# Varying a nanobody against a Cof-like hydrolase

The surface that this nanobody covered on a Cof-like hydrolase from Anaerofustis was made of a stretch of helix, several strands and nearby loops. It mixed tyrosines and isoleucines with polar and charged side chains.

Target sequence: MYELIAIDLDGTLLDDDKNITKENLKALNWCKKQNIITVLASGRGLSATRSIAKKISSFNDYHICCNGGLIFNTYKEDHKIIKTLNQNDFNNIIDDLRYINASVGVQSPDGFYYEINTNADMLKEKVFYSDKDLIKINLKNVKEPILITCYINNKKQYDEIFDIIKKYDINITQSEKNWIEIFPKGVNKYNALKIIADSYNIDKKNIIAIGDQTNDIEMVKNAGLGICVKNACKDLKDVSDMISPYSNNQNAVYHIIKEILKCSI

Starting nanobody (119 residues): QWQLVESGGGLVQAGGSLRLSCTASGFTFSRYDMGWYRQTAGNEREWVAFIRSDGGARYADSVKGRFTISRDNAKNTVYLQMNSLKPEDTAVYYCATATFSRVALIWYWGQGTPVTVSS

All structures and outcomes were computed rather than measured, with each effect judged by how a structure predictor scored the interface. Each round altered the best design so far, called the reference. Numbering is sequential along each chain and follows no antibody scheme.

## Round 1: Y32W and R52I

In the binder, Tyr32 of CDR1 lay against target Lys76, while Arg52 of CDR2 hydrogen-bonded to target Ser58 and formed a salt bridge with Asp61. Substituting both brought a large predicted loss. The variant could not be placed reliably on the target. Losing the charge pair was a plausible cause, although the bulkier tryptophan may have contributed.

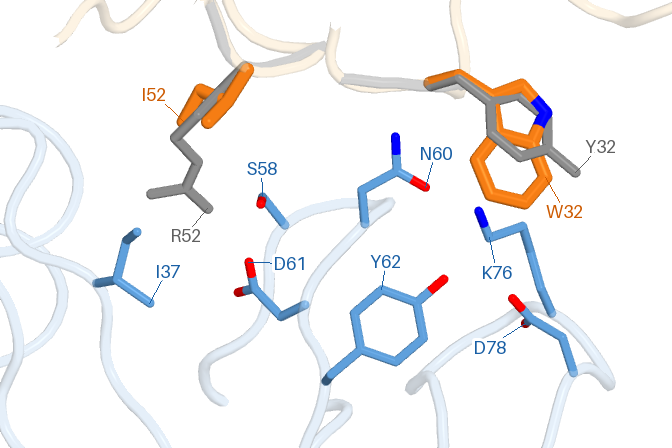
Y32W and R52I are laid onto the earlier pose near target Ser58, Asp61 and Lys76, with old side chains gray, new ones orange and target residues blue. These views use one predicted model apiece and draw its polar contacts as dashes; the text counts only contacts that most of the models share.

## Round 2: D33L

Asp33 in CDR1 only grazed target Asn60 and Tyr200. Leucine here was expected to reduce affinity sharply, and no dependable binding mode emerged. Such faint contacts hardly explained the loss, but a hydrophobic side chain may have been ill suited to these partly polar surroundings.

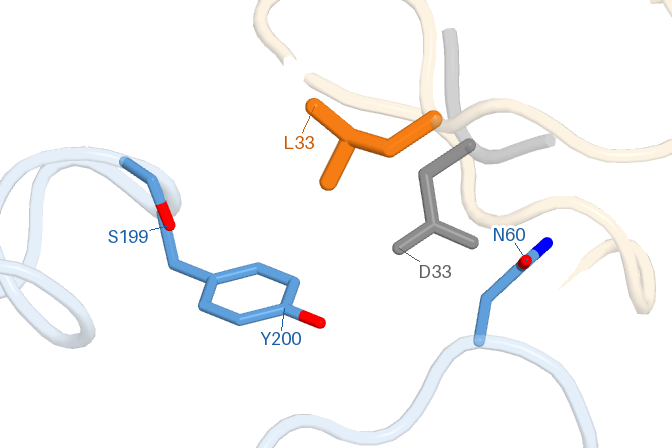
D33L is shown with target Asn60, Ser199 and Tyr200.

## Round 3: S101T and L105V

In CDR3, Ser101 brushed target His79 and Lys80, and Leu105 just reached target Ser199. The two substitutions gave a predicted gain and entered the reference.

Thr101 kept the same light contacts, while Val105 settled against target Lys80. Elsewhere, binder Tyr37 gained packing against target Asn201, as did binder Phe100 and Trp107 against target Ser199. Both new residues branch at the beta carbon, which restricts the backbone and may have seated the loop better. Neither could be credited alone.

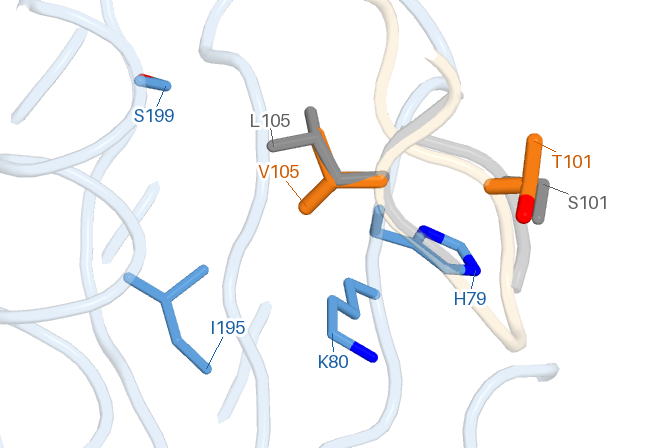
S101T and L105V appear beside target His79, Lys80 and Ser199.

## Round 4: F50L and R58F

Phe50 in CDR2 rested on target Tyr200. Binder Arg58 paired with target Glu3, hydrogen-bonded to the backbone of Tyr200 and Asn201, and lay against Ile202. The predicted effect of replacing both was strongly negative, leaving no trustworthy pose. Phenylalanine cannot supply arginine's polar bonds, and leucine lacks a flat aromatic face, so either substitution could have been responsible.

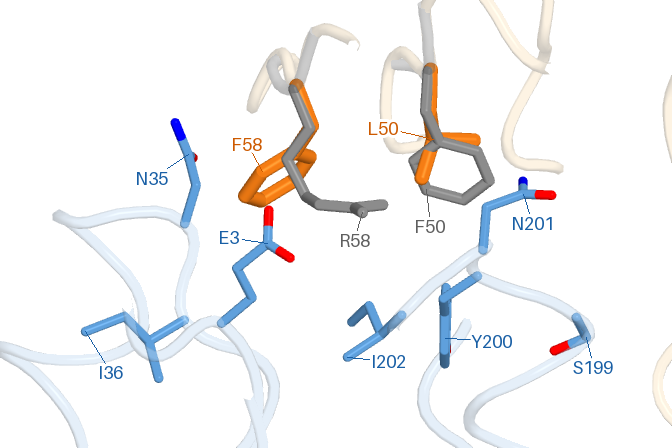
F50L and R58F are overlaid on the earlier pose near target Glu3, Tyr200, Asn201 and Ile202.

## Round 5: R52L

Binder Arg52 still formed its salt bridge with target Asp61 in the reference. The leucine variant was far inferior by the score, and its placement was uncertain. As with isoleucine in round 1, a hydrophobic residue had replaced the charge, this time with no accompanying substitution. That suggested the target's aspartate needed a positive partner.

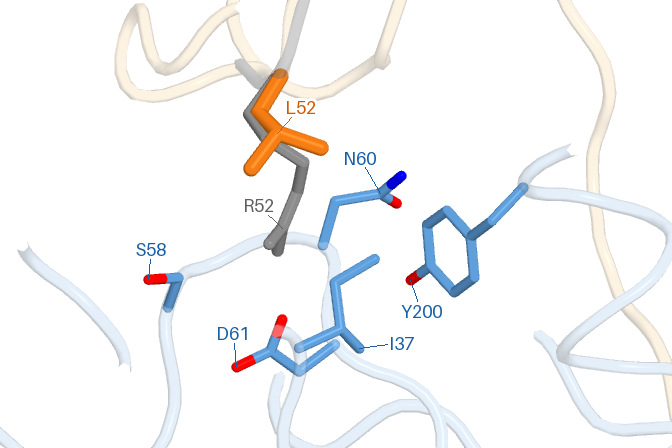
R52L is superimposed on the earlier pose beside target Ile37, Ser58 and Asp61.

## Round 6: D33N

By now, binder Asp33 sat against target Asn60 and hydrogen-bonded to it. Asparagine, its neutral counterpart, was expected to hurt. Asn33 lost the bond and merely skimmed target Tyr200, and a salt bridge between binder Arg102 and target Asp110 also disappeared. Together with the larger loss for leucine, this hinted that polarity alone was insufficient and the carboxylate mattered.

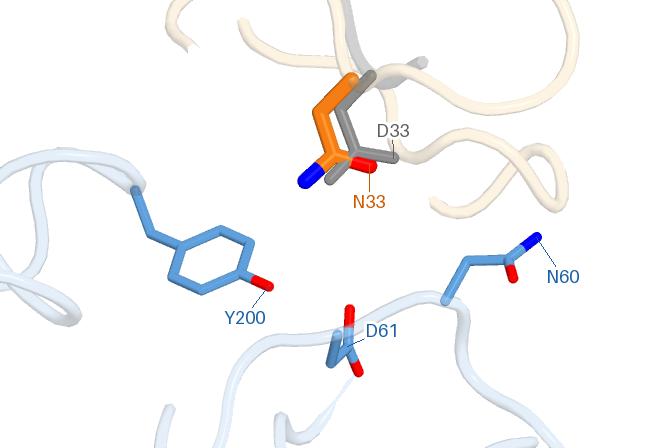
D33N is drawn with target Asn60, Asp61 and Tyr200.

## Round 7: T99R

Thr99 in CDR3 made a hydrogen bond to target Asp78. Arginine was expected to enhance affinity, and it was carried forward.

Arg99 itself held no lasting contact with the target, but binder Tyr32 gained a hydrogen bond to target Asp78. The benefit may have been indirect, arising from that rearrangement or from a positive charge in the vicinity of an acidic residue.

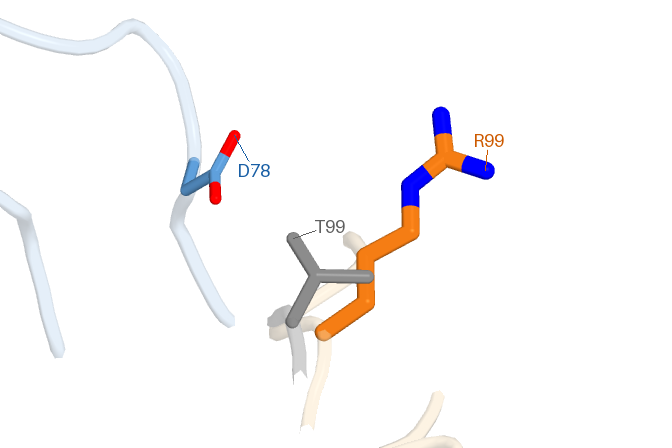
T99R is shown with target Asp78.

## Round 8: F100E and R102F

Phe100 in CDR3 nestled among target Tyr62, Ile71, Ile195 and Ser199. Binder Arg102 made backbone-to-backbone hydrogen bonds with target His79 and Ile81, leaned on Ile81 and Pro109, and formed a salt bridge with Glu144. A large predicted loss followed the double substitution, with no credible pose. Burying glutamate in a mostly hydrophobic patch was probably costly, though that could not be separated from removing the arginine.

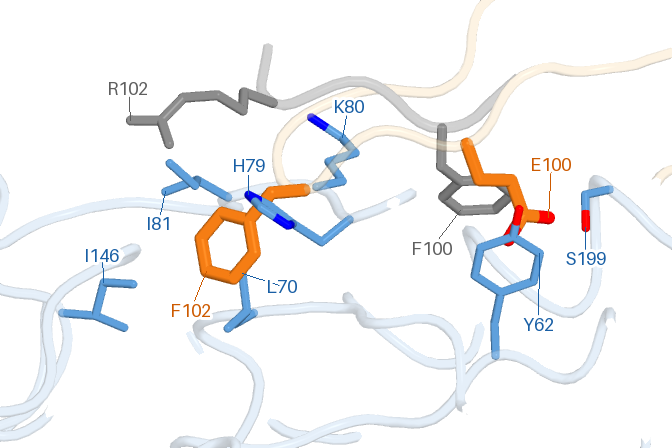
F100E and R102F are laid onto the earlier pose near target Tyr62, His79, Ile81 and Ser199.

## Round 9: R31T

Arg31 in CDR1 lay against target Phe59 and Lys76, with a backbone hydrogen bond to the latter. The threonine variant was superior by the score and became the reference. Thr31 retained only the backbone bond, so the contacts did not explain the gain. Removing a flexible, positive side chain beside a lysine may have eased repulsion.

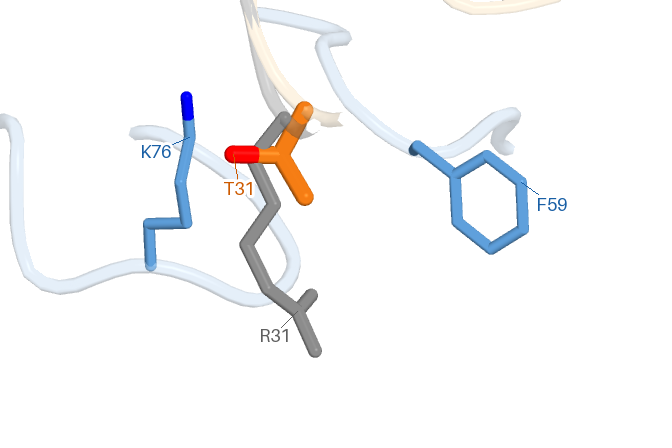
R31T appears with target Phe59 and Lys76.

## Round 10: A57F

Ala57 in CDR2 made glancing contact with target Asn35. Phenylalanine left the prediction essentially unchanged and was not kept. The ring engaged that residue no more than alanine had, so its bulk probably went unused. Binder Arg102 gained a salt bridge to target Asp110, without net benefit.

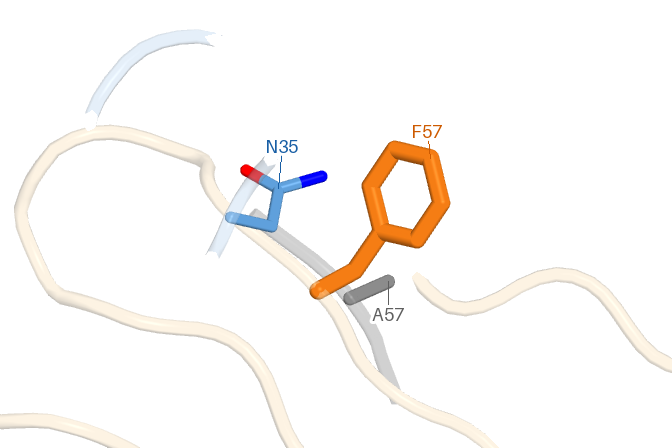
A57F is drawn beside target Asn35.

## Round 11: R102Q

Binder Arg102 held target His79 and Ile81 through its backbone, packed against Ile81 and Pro109, and paired with Glu144. The predicted effect of glutamine was negative. Gln102 preserved the backbone bonds and the packing against target Ile81, but lost Pro109 and Glu144. Arginine's reach and charge therefore seemed to add something beyond the backbone pairing.

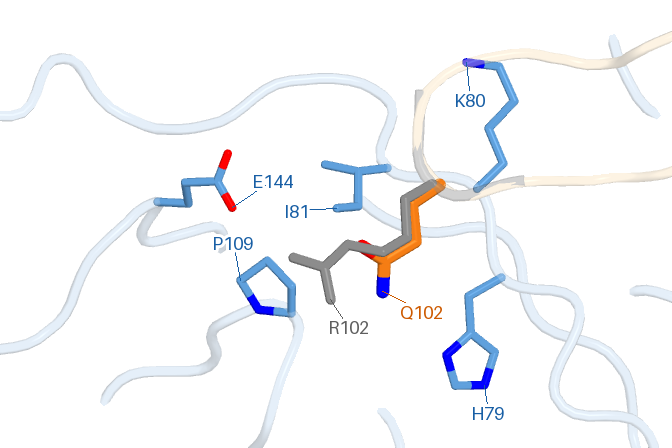
R102Q is shown with target His79, Ile81, Pro109 and Glu144.

## Round 12: R58H and R102N

Binder Arg58 and Arg102 formed salt bridges with target Glu3 and Glu144, respectively, alongside their hydrogen bonds and packing. Shortening both was expected to hurt badly. No reliable complex was modelled, perhaps because neither histidine nor asparagine could sustain those charge pairs. The share of each remained unknown.

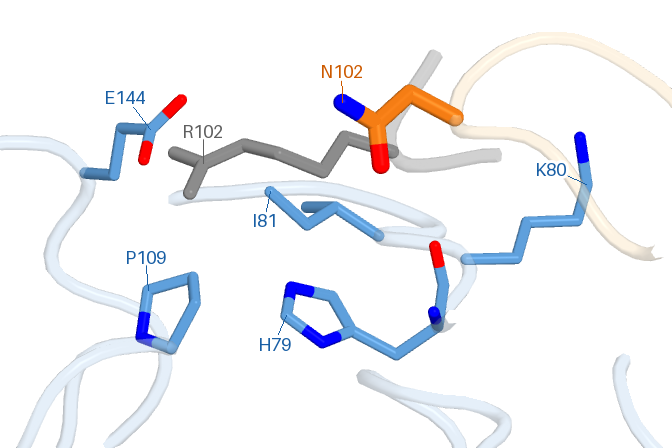
R102N appears near target His79, Ile81, Pro109 and Glu144.

## Round 13: A104V

Ala104 in CDR3 lightly touched target Lys80. Valine produced a predicted loss. Its contact was just as faint, so the interface offered no explanation, although the extra bulk might have disturbed the loop.

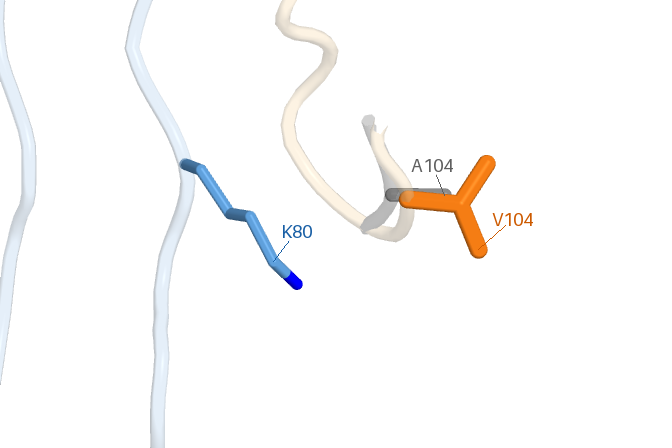
A104V is drawn with target Lys80.

## Round 14: G56H and V103L

Gly56 in CDR2 and Val103 in CDR3 had only marginal contact with target Asn35 and Lys80, respectively. The predicted effect of the pair was neutral, and the reference stood.

His56 hydrogen-bonded to the backbone of target Lys33 and rested on Asn35, while Leu103 made a backbone hydrogen bond to target Lys80. Binder Arg102 gained the bridge to target Asp110, but binder Phe100 lost packing against target Lys80. These shifts may have cancelled, showing that added contacts need not improve a prediction.

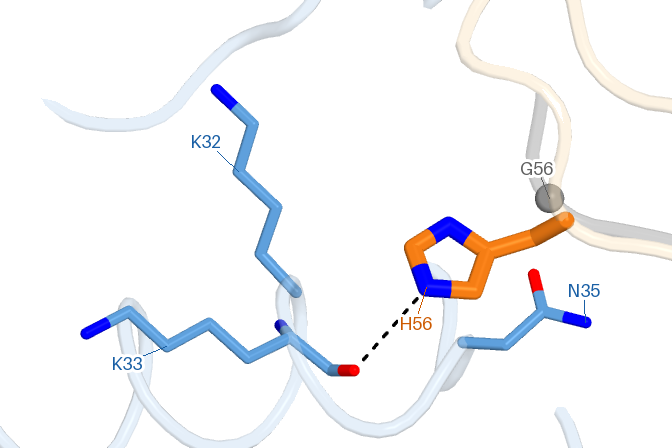
G56H is shown beside target Lys32, Lys33 and Asn35.

## Round 15: D33Y and R102L

Binder Asp33 hydrogen-bonded to target Asn60, and binder Arg102 engaged target His79, Ile81, Pro109 and Glu144. Together, the substitutions were expected to reduce affinity greatly.

Tyr33 instead lay against target Ser199 and Tyr200, bonding to the serine's backbone. Leu102 kept the backbone pairing and packed against target His79 and Ile81, but lost Pro109 and Glu144. The new packing apparently could not replace the charged side chains, consistent with the single substitutions at both positions.

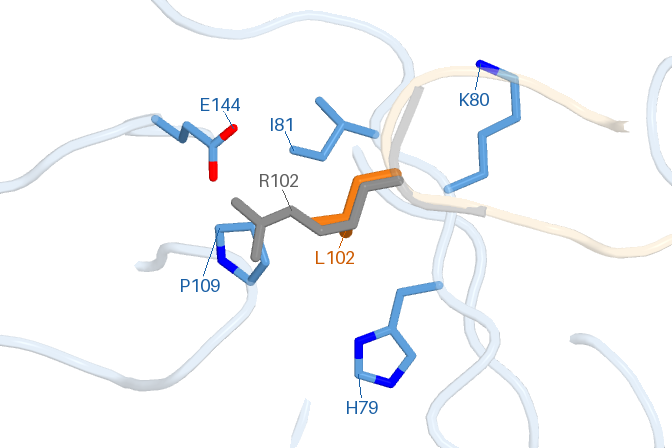
R102L appears with target His79, Ile81, Pro109 and Glu144.

## The design with R31T, T99R, S101T and L105V

The best design was the reference set in round 9, carrying these four substitutions. It was far superior to the start by the score, and its interface was predicted with confidence.

Final sequence: QWQLVESGGGLVQAGGSLRLSCTASGFTFSTYDMGWYRQTAGNEREWVAFIRSDGGARYADSVKGRFTISRDNAKNTVYLQMNSLKPEDTAVYYCATARFTRVAVIWYWGQGTPVTVSS

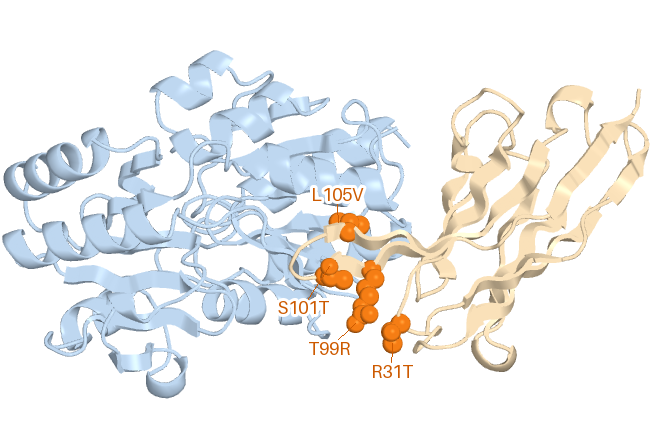
The whole final complex shows the target in pale blue and the binder in pale orange, with side chains that differ from the start as orange spheres.

## What this target wants from a binder

The predictions favored arginines at binder positions 52 and 102, facing target Asp61 and Glu144, and aspartate at binder position 33, facing target Asn60. Single substitutions supported each of these. Binder Arg58 beside target Glu3, binder Phe50 on target Tyr200 and binder Phe100 in the hydrophobic patch also appeared to carry the interface, though they were only changed in pairs. Framework Tyr37 and Trp47 held target Asn201 and were never varied.

Around that core, the predictions preferred a binder with threonine at 31, arginine at 99, and the beta-branched pair Thr101 and Val105. Larger residues at 57, or at 56 and 103 together, brought no advantage. The changes to avoid, by these predictions, were enlarging Ala104 to valine, neutralizing Asp33 and, above all, trading the charged anchors for hydrophobic side chains.